The binder covers a patch of an ABM domain-containing protein from Actinomycetes where a loop runs into a β-strand, with helices on one side and further strands on the other. Nonpolar side chains lie here among charged ones and exposed backbone groups. The binder is a nanobody, which reaches this surface with its three variable loops, CDR1, CDR2 and CDR3. All structures and binding effects described here are predicted by computation, and none is measured in a laboratory.

Target sequence: MSNTLVIIAGFVAKPGQEQRLRAELTAMIAPSLAEEGCLGYHPYTDPTRADRMIIVEEWTDAEALDHHFSLPHFKQVAAALNEILAEPFSLRRLTDVPG

Starting nanobody sequence: EVQLVESGGGLVQPGGSLTLSCAASGFTFSTAYMAWYRQAPGKKRELVAGIYPGDVTNYDDSVKGRFTISRDNAKNSVYLQMNSLRAEDTAVYYCARQDEDWDPETYLVWGQGTLVTVSS

This is the structural model for those sequences.
Amino acid sequence: MSNTLVIIAGFVAKPGQEQRLRAELTAMIAPSLAEEGCLGYHPYTDPTRADRMIIVEEWTDAEALDHHFSLPHFKQVAAALNEILAEPFSLRRLTDVPG
Amino acid sequence: EVQLVESGGGLVQPGGSLTLSCAASGFTFSTAYMAWYRQAPGKKRELVAGIYPGDVTNYDDSVKGRFTISRDNAKNSVYLQMNSLRAEDTAVYYCARQDEDWDPETYLVWGQGTLVTVSS
């Protein structure tokens, strides 16, 4: 049985904001990985869509993810993204498929 | 079963105020992105305001400074305080959350909507 929480976060930049998006999400990596409950925090680009990125995240449990949302580095980047993104970023929780 | 129940709509004069409420159940509310959308007659549904975990908010430019989104995790509720209402704010307002099985071609999970009419 999986005890970890896997998240896919999705991002779409406004035209002309693609490099800022990349910079902001890159800046999240080290502080997020330093969190006790963070097991993985890996941004990826889309080779055919310069405006699109995702982050694949893994957390020990829901409390670890809640703590992440409370931290200054998350809040700073989320606020900056209001000016960068064409639409709100998404958070999708993945679940194990039993059997 | 996810349920989103909007309330607080009604008829209001230009310059007036309304507070919309959305009661949520059937999912982990505190980690969900929650939003208000609206749809005016003959127009596409559009984002009004959203609120991320950690209470980081975003607003459509047309409502900045007039509308405030908030959430109460203890009550599993989202609110939209609408001030300085204008005729162009007339629409059905929908509470929404990110679908956990999100498909890029599907929309957020929606409530039934509450009508706001601003009479000129």

Residues are numbered sequentially along each chain, not by an antibody scheme. At the start, CDR1 and CDR2 meet the target's helices and its loop residues Pro88 and Phe89, while CDR3 lies along the target's Ser90 and Arg92. Each trial is made on, and compared with, the parent sequence, meaning the best design so far.

The first trial is Thr28Ser + Pro53Ile + Trp102Tyr. In the binder, Thr28 grazes target Arg93, Pro53 rests on target Phe69, and Trp102 lies against target Arg92 and makes a backbone hydrogen bond to it. The variant is predicted to bind worse and is set aside. It cannot be placed on the target with confidence, so the loss cannot be traced to any one edit.

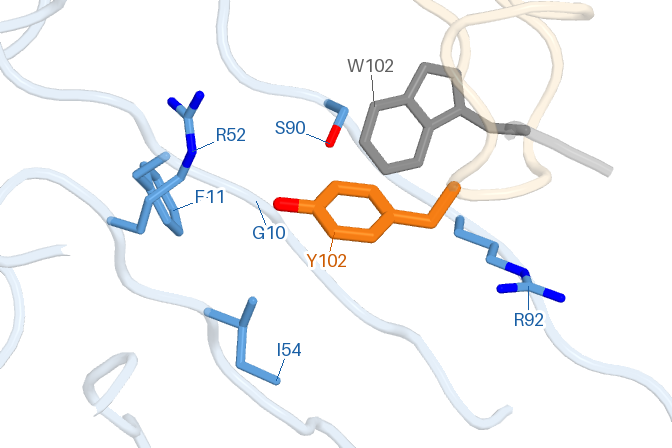
Trp102Tyr near target Arg52, Ile54 and Arg92, with the old side chain in gray, the new one in orange and target residues in blue. Here and below, any dashes link polar atoms that lie close in one sampled model; only those that persist from model to model count as bonds in the text.

Gln98Leu changes a CDR3 residue that sits against target Ser90. The edit is predicted to be harmful, and no reliable binding geometry emerges. Leucine is similar to glutamine in size but has no amide, which suggests that this position benefits from a side chain able to form hydrogen bonds.

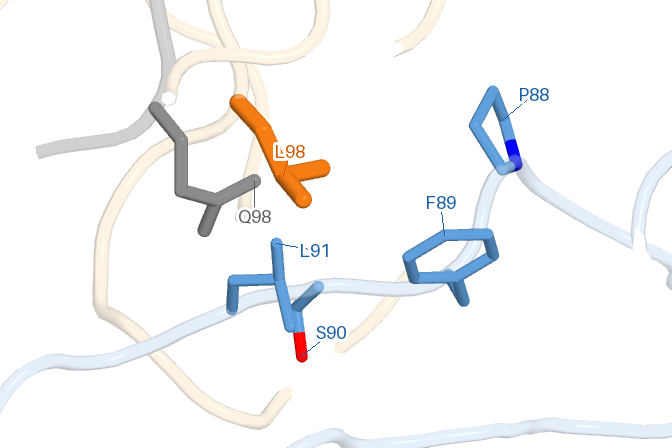
Gln98Leu beside the target stretch from Pro88 to Leu91.

Tyr33Arg replaces the CDR1 ring that lies on target Pro88. The variant is predicted to bind worse, and its placement is uncertain. Aromatic rings pair well with the nonpolar ring of proline, and a flexible, charged arginine is probably a poor substitute.

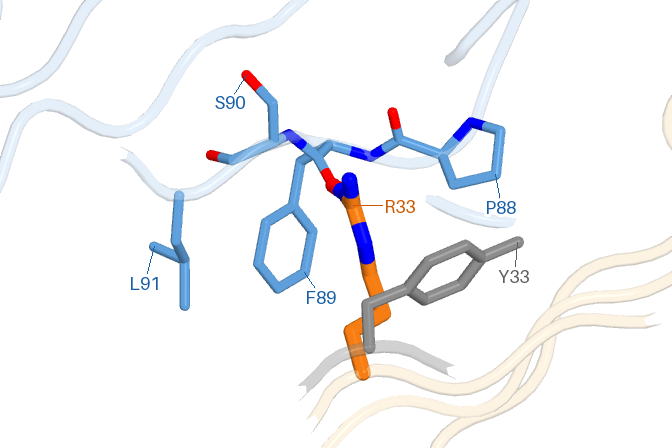
Tyr33Arg with target Pro88, Phe89, Ser90 and Leu91.

Glu100Tyr + Trp102Ser alters two CDR3 residues that make backbone hydrogen bonds to target Arg92, against which the tryptophan also packs. The modelled interface deteriorates, leaving no dependable picture of the new contacts. Losing the large indole ring may matter, but the trial does not separate the two edits.

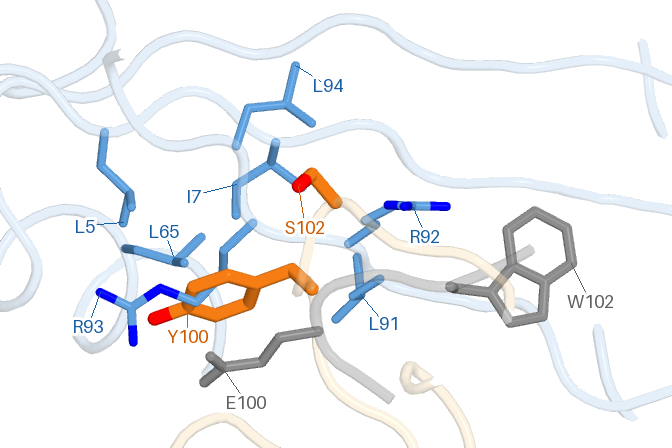
Glu100Tyr + Trp102Ser, laid onto the parent's pose near target Leu91, Arg92 and Arg93.

Tyr52Met + Val56Asp + Asp103Arg spans CDR2 and CDR3. Binder Tyr52 covers target Pro88 and Phe89 and hydrogen-bonds to the latter's backbone, Val56 leans on target Lys75 and Ala78, and Asp103 just brushes target Arg92. The combination is predicted to be harmful, so the starting design remains the parent sequence. The variant has no trustworthy pose. Removing the tyrosine and putting a charge on a packing surface are both plausible costs.

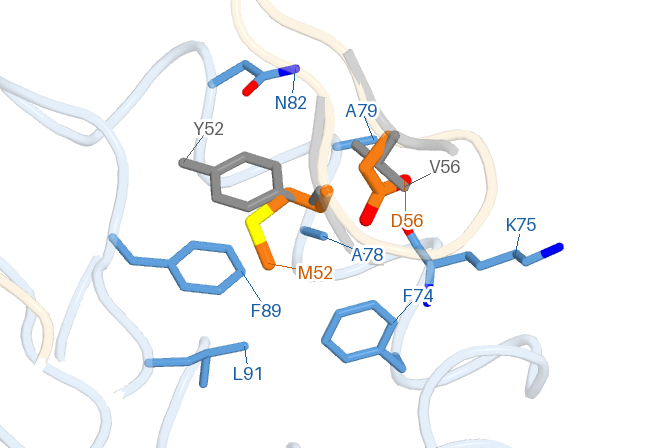
Tyr52Met + Val56Asp, laid onto the parent's pose near target Lys75, Ala78 and Phe89.

Thr31Ile changes a CDR1 residue whose only packing partner is target Phe69. The variant is predicted to bind far better and becomes the parent sequence. Ile31 keeps that contact and also reaches target Leu91, Arg92 and Arg93. Exchanging a hydroxyl for more hydrocarbon probably fills the largely nonpolar space between helix and strand. Elsewhere, binder Trp102 stops packing against target Arg92 and gains a backbone hydrogen bond to target Arg52.

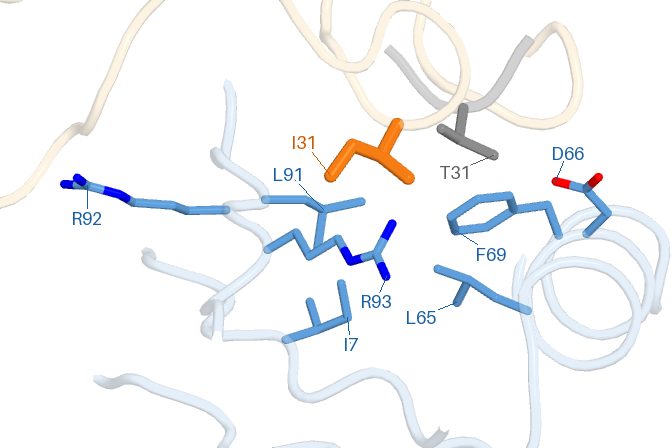
Thr31Ile among target Phe69, Leu91, Arg92 and Arg93.

Gln98Arg + Tyr107Asn + Leu108Tyr falls wholly within CDR3. Binder Gln98 now rests on target Pro88 and hydrogen-bonds to its backbone, while the other two residues make no lasting contact. The modelled interface improves, and all three edits are carried forward. Arg98 keeps the hydrogen bond, lies against target Ser90 and forms a salt bridge with target Glu87. Binder Asn107 has no steady partner, Tyr108 skims target Glu87 and Pro88, and Trp102 loses its bond to target Arg52. Charge pairing is a likely contributor, although the arginine is not tested alone.

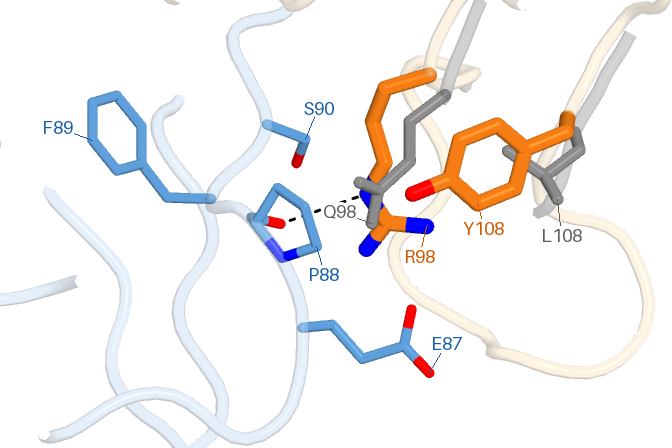
Gln98Arg + Leu108Tyr beside target Glu87, Pro88, Phe89 and Ser90.

Trp102Gln replaces an indole that, in this parent sequence, lies against target Ile8, Arg52 and Ile54. The edit is predicted to be harmless but brings no gain, and tryptophan stays. Gln102 holds no steady contact, so the tryptophan's packing appears to contribute little in this setting.

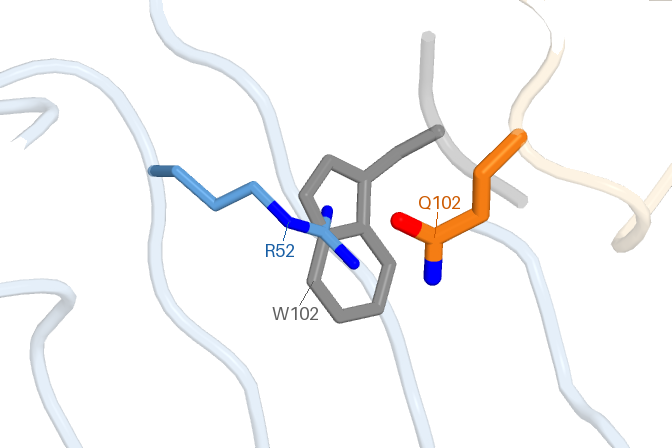
Trp102Gln near target Arg52, with the parent laid onto the variant's pose.

Asp99Thr + Asp101Gly removes two CDR3 carboxylates from residues that only graze target Ser90 and Arg92, respectively. The variant is predicted to bind far better and takes over as the parent sequence. Thr99 still scarcely meets the target and Gly101 has no steady contact, though binder Trp102 gains packing against target Val12. These contacts do not explain so large a change. Less negative charge or a more pliable loop might be responsible.

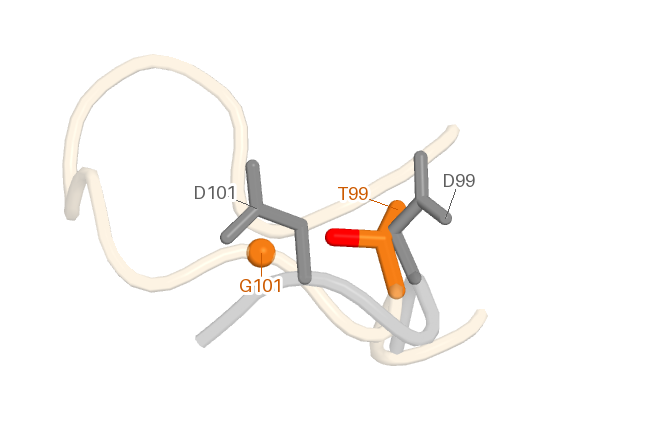
Asp99Thr + Asp101Gly, with no target residue close enough to be drawn.

Ile31Thr + Thr106Gly + Asn107Phe edits CDR1 and CDR3 together. Binder Ile31 touches target Phe69, Leu91 and Arg92, Thr106 has no steady partner, and Asn107 now hydrogen-bonds to target Glu87. The set is predicted to be harmful and is dropped. Thr31 retains the first two contacts but loses target Arg92, and Gly106 stays unengaged. Phe107 packs against target Glu87, which now takes a hydrogen bond from binder Tyr108. The earlier single edit at position 31 makes the loss of isoleucine a likely cause, though the others may contribute.

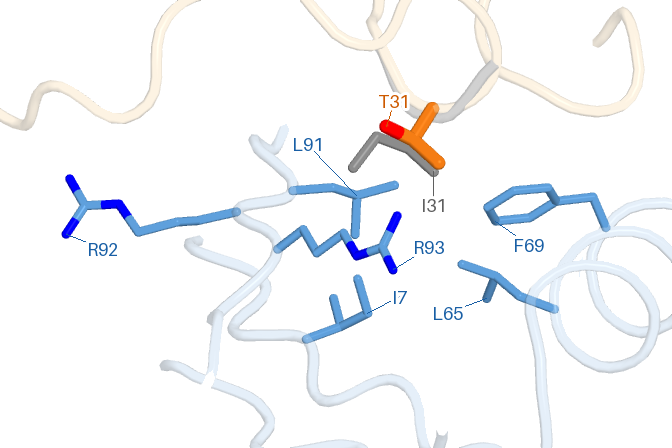
Ile31Thr among target Leu65, Phe69, Leu91 and Arg92.

Glu100Tyr, this time alone, replaces a side chain lying along target Arg92. The variant is predicted to bind about as well as the parent sequence, which is retained. Tyr100 touches both target Leu91 and Arg92, so neither the negative charge nor the additional packing seems decisive.

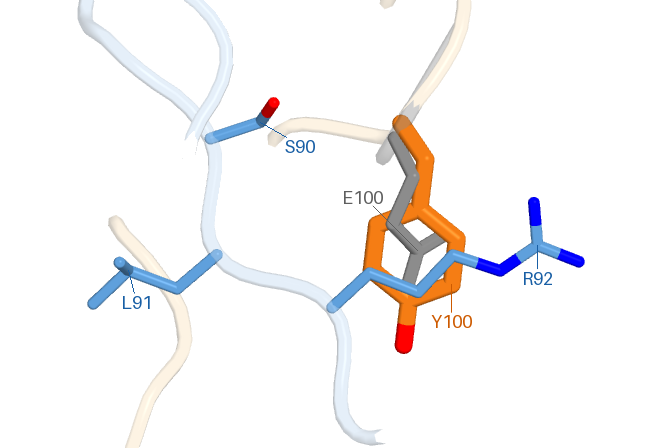
Glu100Tyr beside target Ser90, Leu91 and Arg92.

Tyr108Phe takes the hydroxyl from a ring in marginal contact with target Pro88. The modelled interface neither improves nor deteriorates appreciably, and the edit is not kept. Phe108 settles against that proline, and binder Arg98 regains the salt bridge to target Glu87 that the current parent lacks. The hydroxyl appears dispensable, and the added contacts bring no evident benefit.

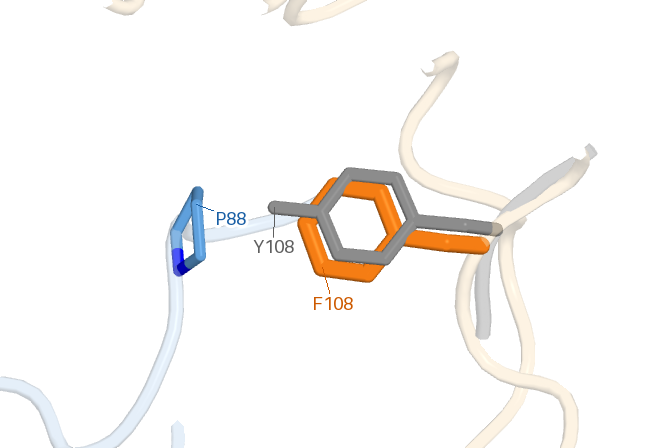
Tyr108Phe next to target Pro88.

Pro53Val changes the CDR2 residue resting on target Phe69. The variant is predicted to bind worse, even though Val53 keeps that contact and adds target Phe74 and Leu91. The contacts therefore do not account for the result. Proline restricts the backbone, and it may hold CDR2 in a shape that suits the site.

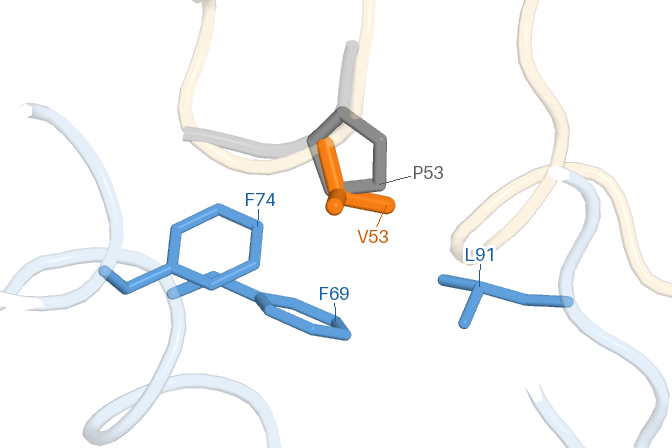
Pro53Val with target Phe69, Phe74 and Leu91.

Tyr52Asp replaces the ring that covers target Pro88 and Phe89 and hydrogen-bonds to the backbone of Phe89. The modelled interface deteriorates. Asp52 touches target Phe74 and Phe89 but loses the hydrogen bond and the proline contact, while binder Pro53 and Arg98 pick up packing on target Phe89 and Pro88, respectively. A short carboxylate probably cannot reproduce the tyrosine's bond, and it is costly to strip of water beside aromatic rings.

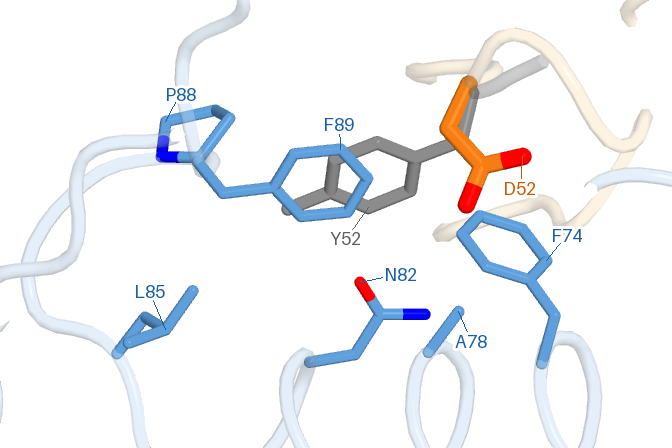
Tyr52Asp among target Phe74, Pro88 and Phe89.

Ile31Thr + Tyr33Leu changes two CDR1 contacts, the isoleucine on target Phe69, Leu91 and Arg92 and the tyrosine on target Pro88. The variant is predicted to bind far worse and cannot be positioned reliably. The drop exceeds that of the earlier variant carrying Ile31Thr, which points toward a cost at position 33, although the accompanying edits differ.

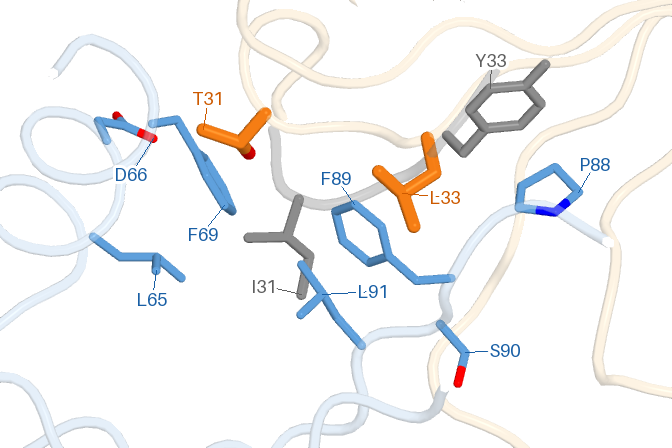
Ile31Thr + Tyr33Leu near target Phe69, Pro88 and Leu91.

Tyr52Trp puts a larger ring in place of the tyrosine on target Pro88 and Phe89. The edit is predicted to be harmful. Trp52 spreads across target Phe74, Ala78, Leu81, Leu85 and Phe89 and hydrogen-bonds to target Asn82, and binder Tyr33, Pro53 and Arg98 gain packing on the target loop. However, position 52 loses its proline contact and its bond to the target backbone, and binder Gly54 loses its backbone hydrogen bond to target Lys75. As with aspartate, new contacts seem unable to replace the tyrosine's particular fit.

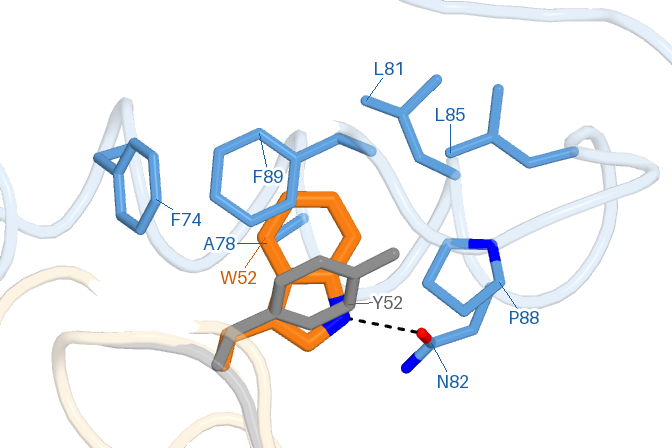
Tyr52Trp among target Phe74, Ala78, Asn82, Leu85 and Phe89.

Tyr33Leu alone replaces the ring on target Pro88 while leaving binder Ile31 in place. The modelled interface deteriorates sharply, and no credible pose remains. Since arginine also fares poorly here, the position probably needs the flat ring of tyrosine, or possibly its hydroxyl, rather than simply a nonpolar or long side chain.

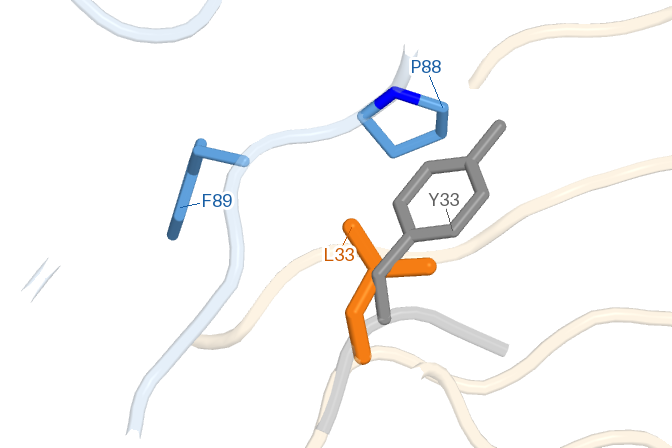
Tyr33Leu beside target Pro88 and Phe89.

The best design of the series carries Thr31Ile + Gln98Arg + Asp99Thr + Asp101Gly + Tyr107Asn + Leu108Tyr. It is predicted to bind far better than the starting nanobody, and its interface is modelled with confidence.

Final nanobody sequence: EVQLVESGGGLVQPGGSLTLSCAASGFTFSIAYMAWYRQAPGKKRELVAGIYPGDVTNYDDSVKGRFTISRDNAKNSVYLQMNSLRAEDTAVYYCARRTEGWDPETNYVWGQGTLVTVSS

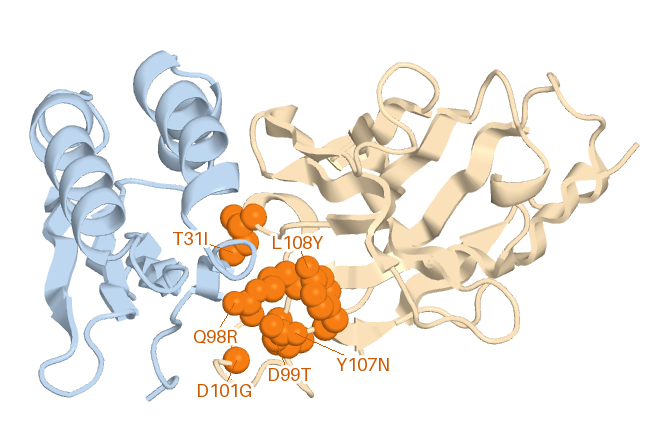
The whole final complex, with the target in pale blue, the binder in pale orange and side chains that differ from the start as orange spheres.

The predictions favor a binder that grips the target's Pro88 and Phe89 and fills the space between its Phe69 and Leu91. Four binder positions do much of this work: a nonpolar isoleucine at 31 spanning helix and strand, a tyrosine at 33 against the target proline, a tyrosine at 52 that both packs and bonds to the target backbone, and a proline at 53. In CDR3, the predictions favor Arg98, Asn107 and Tyr108 as a group, which in the final model supplies hydrogen bonds to target Glu87 and the backbone of target Pro88. They also favor Thr99 with Gly101 over a pair of aspartates.

Binder positions 100, 102 and 108 each tolerate the single substitution tried in the improved designs, although combined edits involving 102 are predicted to harm the starting one. The changes to avoid are threonine at 31, leucine or arginine at 33, aspartate or tryptophan at 52, valine at 53 and leucine at 98. On this surface, the predictions favor keeping a close fit and its hydrogen bonds over simply touching more of the target.